# Changing a nanobody against a DUF7700 domain-containing protein

The starting design is a nanobody (VHH) that sits across strands and loops of a DUF7700 domain-containing protein from Gammaproteobacteria.

Target sequence: MVTRRFNPPDLTNAIRQSLGSYELALVYRYITNDKGPTVHLFGPVSGEICEIIRFDCFENEPHFHLGISYLDKPIVNIESSEPLSWVLNELEEHLPNYLERSNANNELPEDWRSVVRQATQSFKAKAASWQ

Starting design: DVQLVESGGGLVQPGGSLRLSCVASGFTISNWFMGWVRQAPGKGLEWVSEIGTRGNTNYADSVKGRFAISRDNAKNTLYLQMNRLKPEDTAVYYCARGEPGDDYVFYAGQGTQVTVSS

Every structure and binding effect described here is predicted by computation, not measured. Numbering is sequential along each chain and follows no antibody scheme.

Binder W32 lies against target D72, K73 and P74, and binder F33 against target E61, H63 and I75. Binder R54 forms salt bridges with target E61 and E79, while binder D102 pairs with the target's own R54.

## Variant 1: F33L, P100L, Y104R

F33L, P100L and Y104R come out behind the starting design in the prediction. The smaller L33 keeps target I75 but loses E61 and H63. Binder position 100 gives up its backbone hydrogen bond to target T32, and R104 only grazes the target.

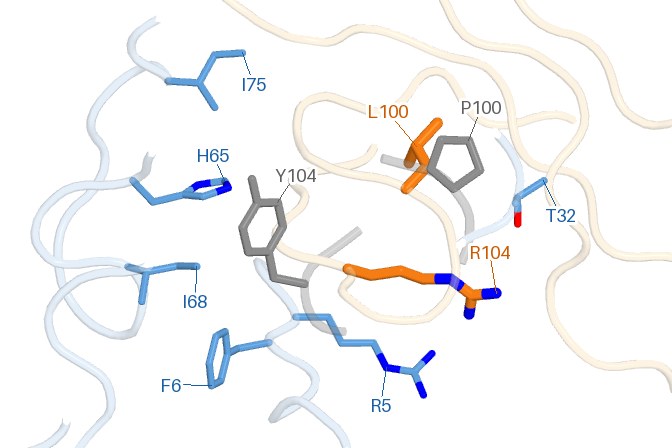
Y104R and P100L near target R5, F6 and T32, with old side chains gray, new ones orange and target residues blue. Each close-up shows one of several predicted models, with close polar atoms joined by dashes; the text follows the consensus of the predictions, so the two can differ.

## Variant 2: F33H, D103G, F106Y

Predicted affinity is lower with F33H, D103G and F106Y. Histidine makes a side chain beside target I75 more polar, and glycine may loosen the binder's loop, but the variant cannot be placed reliably enough to check either idea.

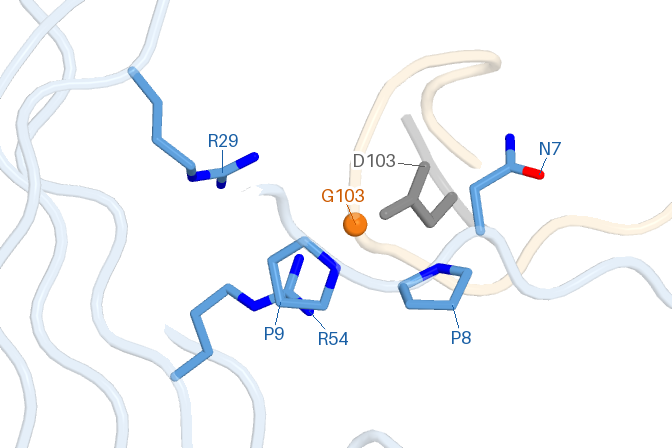
D103G beside target N7, P8 and P9.

## Variant 3: F33P, R54Y, N58R, Y107F

With F33P, R54Y, N58R and Y107F, the design is expected to be a far weaker binder. Its placement is uncertain. Plausible costs include proline distorting the binder's backbone and tyrosine removing the charge that pairs with target E61 and E79.

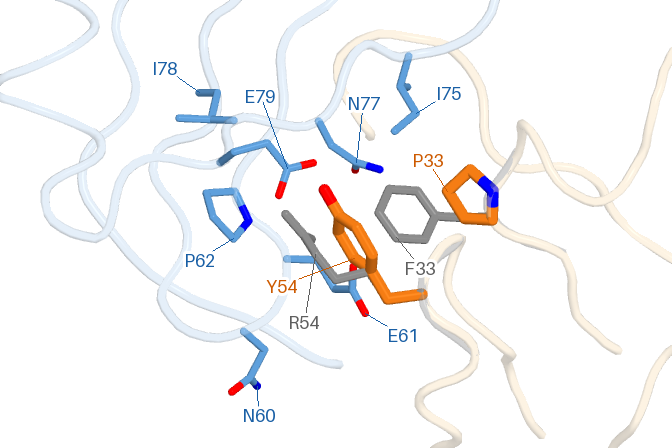
R54Y and F33P, laid onto the earlier design's pose, near target E61, I75 and E79.

## Variant 4: W32K, E99S

W32K and E99S are predicted to destabilize the complex. They remove the ring against target D72, K73 and P74 and the carboxylate that hydrogen-bonds to target H63. Either loss could matter, and no dependable structure shows what replaces them.

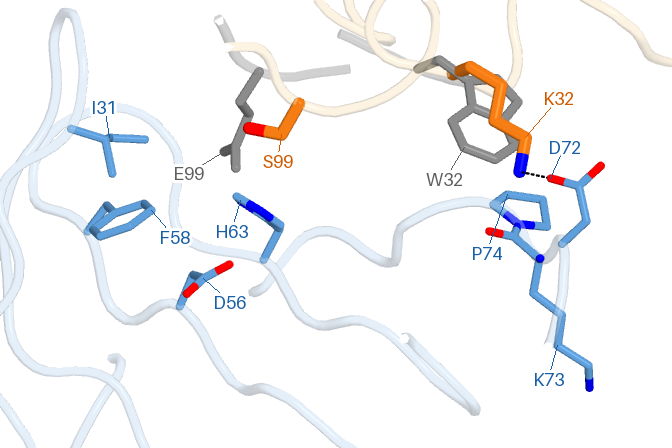
W32K and E99S with target H63, D72, K73 and P74.

## Variant 5: W32N, N56K, Y107E

The prediction puts W32N, N56K and Y107E behind the start. The new contacts are unresolved, but binder position 32 again loses its ring, and the asparagine that hydrogen-bonds to target E61 is gone.

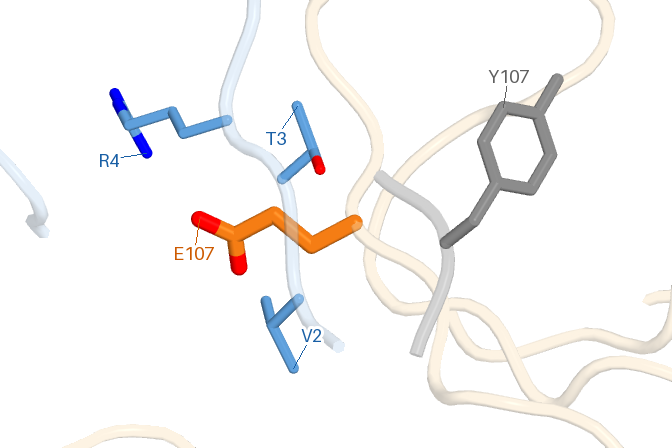
Y107E, laid onto the earlier design's pose, beside target V2, T3 and R4.

## Variant 6: R54G, D103T, F106H

Predicted affinity falls sharply with R54G, D103T and F106H. No trustworthy arrangement emerges. Binder D103 and F106 only brush the target beforehand, so losing the arginine's salt bridges to target E61 and E79 seems the likelier cause.

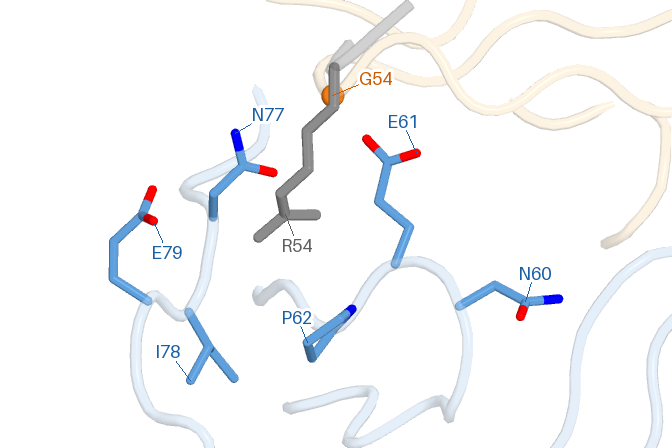
R54G near target E61, N77 and E79.

## Variant 7: G52N, T53N, F106R

G52N, T53N and F106R leave predicted affinity about the same. Binder N52 gains a hydrogen bond to target E61, and N53 preserves the one to target N77. Losses elsewhere, including binder R54's salt bridge to target E61, may cancel the gain. The start remains the best design so far.

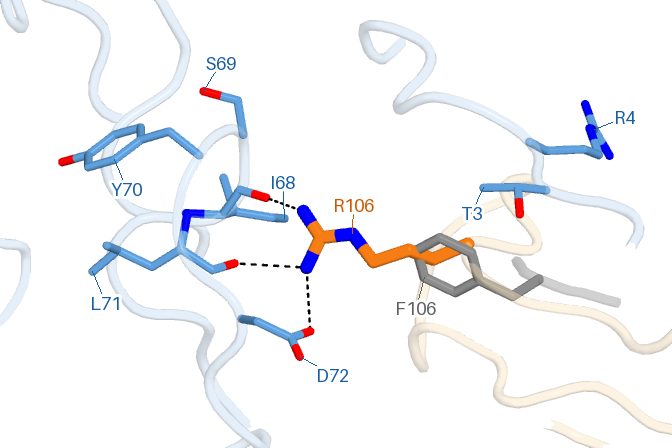
F106R beside target T3 and R4.

## Variant 8: N31D, G52R, V105I

N31D, G52R and V105I come out ahead in the prediction. Where glycine offers no side chain, binder R52 reaches an acidic patch, forming a salt bridge with target D34, resting against E61 and hydrogen-bonding to the backbone of N33. Binder D31 settles against target P74, while I105 only skims target R5.

The arginine looks the likeliest contributor, though it is not tested alone, and binder R54 and N56 give up polar contacts. All three changes carry forward.

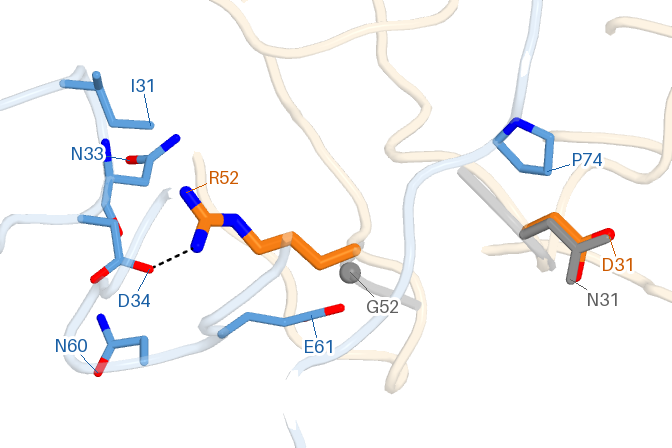
G52R and N31D with target N33, D34, E61 and P74.

## Variant 9: R52Q, R54M, N58R, D102L

R52Q, R54M, N58R and D102L are predicted to destabilize the complex greatly relative to variant 8. Neutral side chains at binder positions 52, 54 and 102 lose the salt bridges to target D34, E79, R29 and R54, and the nanobody shifts. Neither M54 nor L102 finds a steady partner, suggesting that hydrophobic groups suit these charged patches poorly.

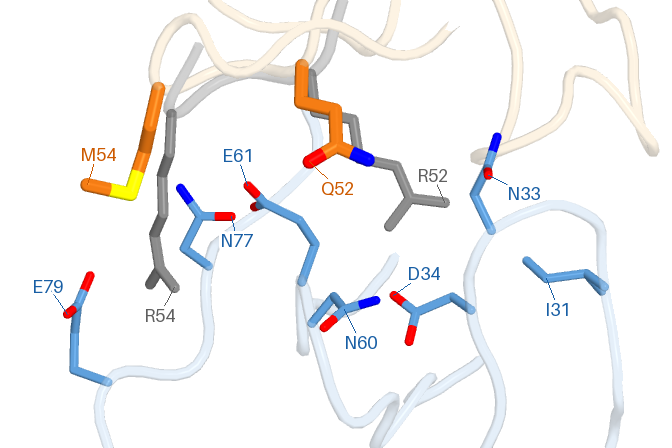
R52Q and R54M near target D34, E61 and E79.

## Variant 10: F33H, R52W, R54K, D103G

F33H, R52W, R54K and D103G give what is expected to be a weaker binder. W52 spreads onto target I31, F58 and H63 but cannot form the salt bridge with D34. Binder positions 54 and 103 also lose bridges, to target E79 and R54. Broader packing apparently fails to repay the lost charge pairing.

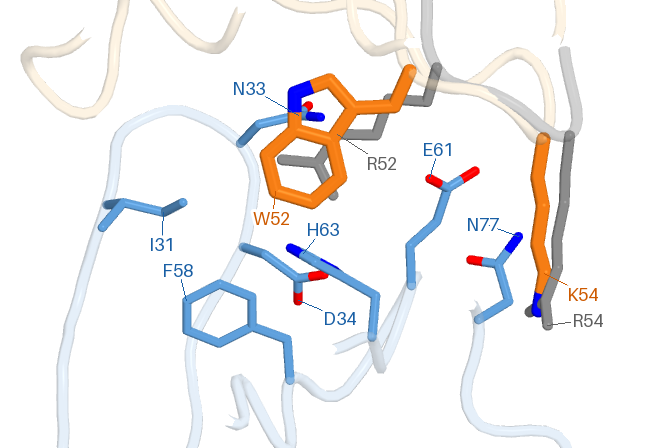
R52W and R54K among target D34, F58, E61 and N77.

## Variant 11: R52W, R54K, D103G, F106Y

The combination of R52W, R54K, D103G and F106Y has lower predicted affinity than variant 8. Here binder K54 keeps the bridge to target E79, and Y107 gains a hydrogen bond to target D72. The bridges to target D34 and R54 are again missing, which may explain the shared result.

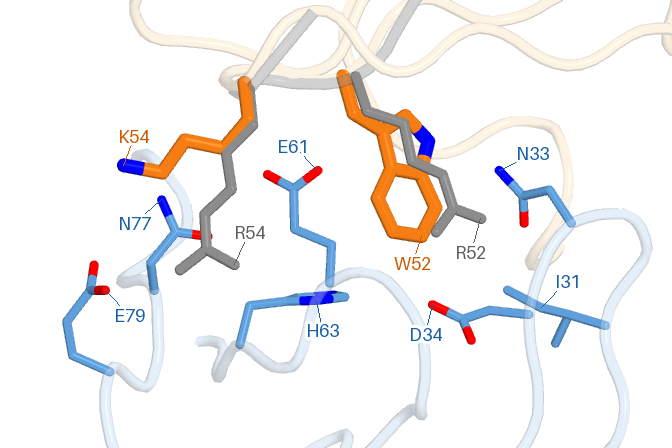
R52W and R54K with target D34, E61, H63 and E79.

## Variant 12: T53W, N58T, D102Q

T53W, N58T and D102Q land far behind in the prediction. Without a reliable model of the complex, the reasons are tentative. Tryptophan may crowd the spot where binder T53 hydrogen-bonds to target E61 and N77, and glutamine lacks the charge to pair with target R29 and R54.

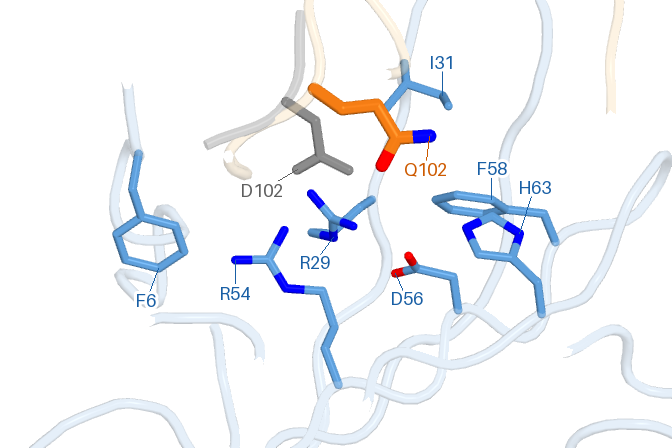
D102Q near target R29, I31 and R54.

## Variant 13: W32Y, F106Y

W32Y and F106Y raise predicted affinity by a large margin. Binder Y32 retains the aromatic contact with target D72, K73 and P74 and adds a hydrogen bond to the backbone of D72. Binder position 106, previously almost out of contact, now lies against target R5 and pairs with its backbone, as neighboring strands do.

Binder D31 also gains a backbone hydrogen bond with target I75. Neither change is isolated, and both enter the best design so far.

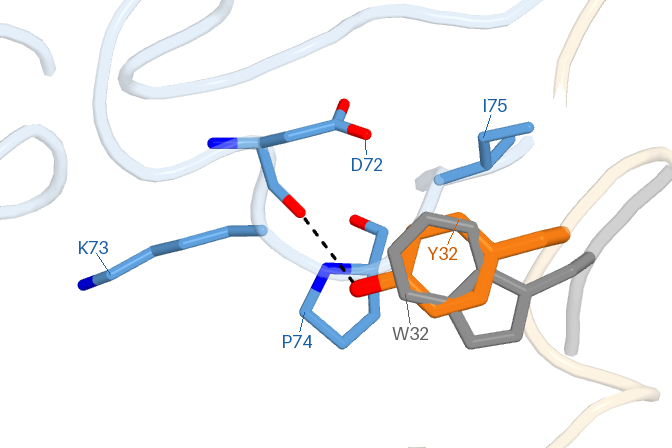
W32Y beside target D72, K73, P74 and I75.

## Variant 14: N56S, N58H, Y104T, I105V

N56S, N58H, Y104T and I105V are predicted to stabilize the complex further. Binder position 104 leaves target H65, I68 and D72. As the smaller threonine, it fits against target F6 and S69, hydrogen-bonds to target E51 and R54, and pairs with the backbone of N7.

Binder H58 adds a hydrogen bond to target N33, S56 keeps the one to target E61, and V105 stays against target R4 and S69. These gains seem to outweigh binder R52 losing its bridge to target D34. All four changes are kept.

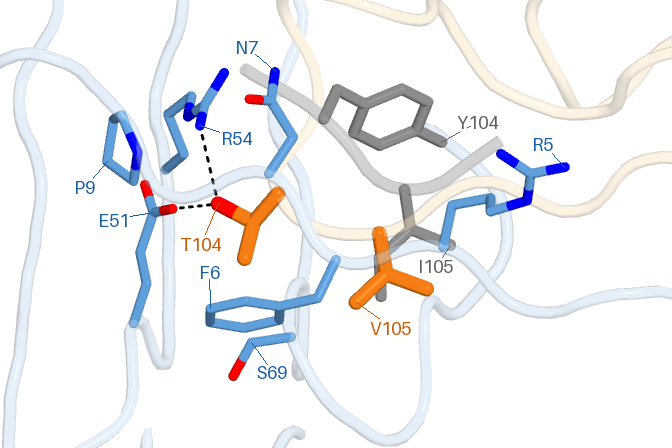
Y104T and I105V among target F6, N7, E51, R54 and S69.

## Variant 15: G101Q, V105Y

G101Q and V105Y come out about level with variant 14 in the prediction. Binder Q101 adds a hydrogen bond to target T32, while Y105 trades target R4 and S69 for F6. The effects may offset each other, and neither change is kept.

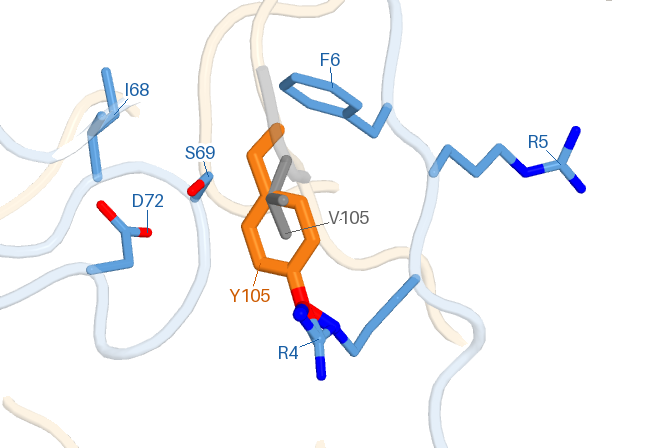
V105Y near target R4, F6 and S69.

## Variant 16: R52M, Y107Q

A much weaker binder is expected from R52M and Y107Q. M52 still touches target E61, but without a positive charge or the hydrogen bond to the backbone of target T32. Binder H58 also loses its bond to target N33. Q107 keeps the tyrosine's neighbors, target V2 and R4, so position 52 is the stronger suspect.

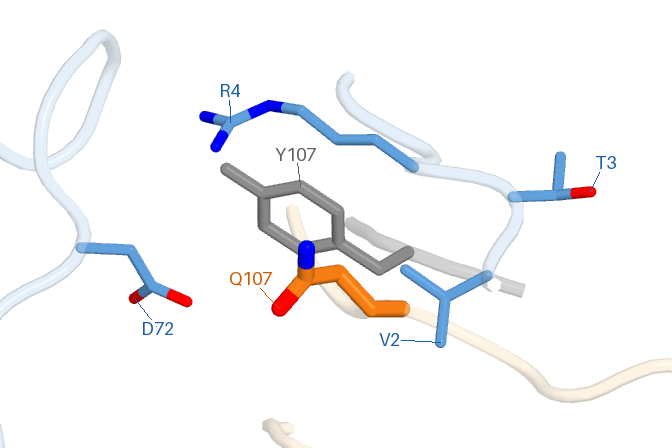
Y107Q beside target V2, T3 and R4.

## Variant 17: R52P, R54Q

Predicted affinity is far lower with R52P and R54Q. The arginines' hydrogen bonds to the target backbone at T32, P62 and I78 disappear, and binder Q54 hardly reaches the surface. Binder S56 and H58 lose hydrogen bonds too, suggesting that the whole loop is less well seated.

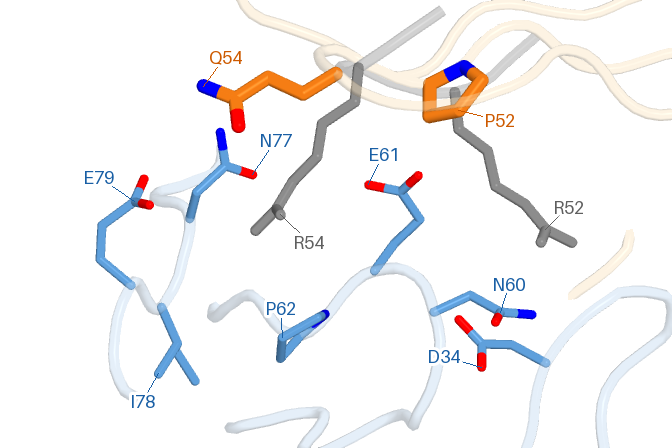
R54Q and R52P near target E61, P62, N77 and I78.

## Variant 18: Y32W, V105Y

Y32W and V105Y fall far behind variant 14 in the prediction. Binder W32 keeps its packing but loses the hydrogen bond to the backbone of target D72. Binder Y105 takes over the pairing with target R5 from Y106. Since V105Y is tolerated in variant 15, the reversion is the more probable cause, though the altered pairing may contribute.

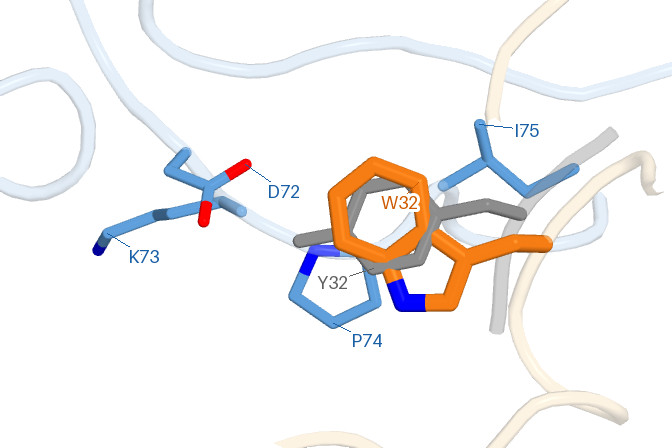
Y32W against target D72, K73 and P74.

## The final design

Variant 14 is the best overall, with a confidently modelled interface and far higher predicted affinity than the start. It carries N31D, W32Y, G52R, N56S, N58H, Y104T and F106Y, with position 105 back at valine.

Final sequence: DVQLVESGGGLVQPGGSLRLSCVASGFTISDYFMGWVRQAPGKGLEWVSEIRTRGSTHYADSVKGRFAISRDNAKNTLYLQMNRLKPEDTAVYYCARGEPGDDTVYYAGQGTQVTVSS

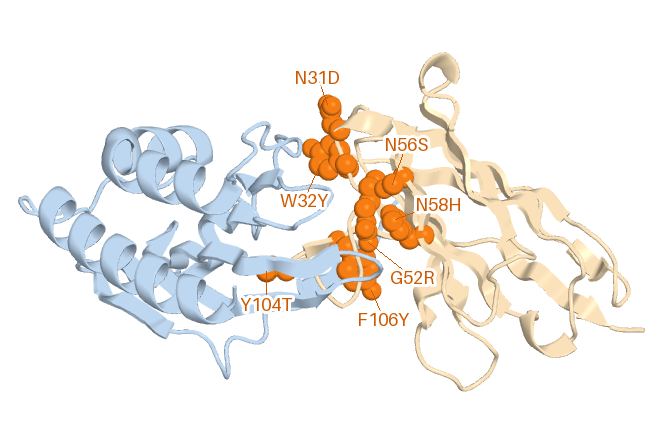
The final complex, with the target pale blue, the binder pale orange and side chains that differ from the start as orange spheres.

## What this target wants

The predictions favor an aromatic residue at binder position 32, preferably tyrosine, which covers the target's D72 to P74 loop and bonds to its backbone. Beside it, they favor keeping binder F33 against target H63 and I75.

They also favor complementary charge: arginines at binder positions 52 and 54, which flank target E61 and reach backbone groups, and aspartate at 102, facing target R29 and R54. Small polar side chains fit binder positions 53, 56 and 104, while T104, Y106 and A108 pair with the backbone of the target's T3 to N7 strand.

The changes to avoid are those that replace binder R52, R54 or D102, strip the ring from position 32, or trade charge pairing for hydrophobic bulk. Because every variant combines changes, each preference for a single position remains an inference.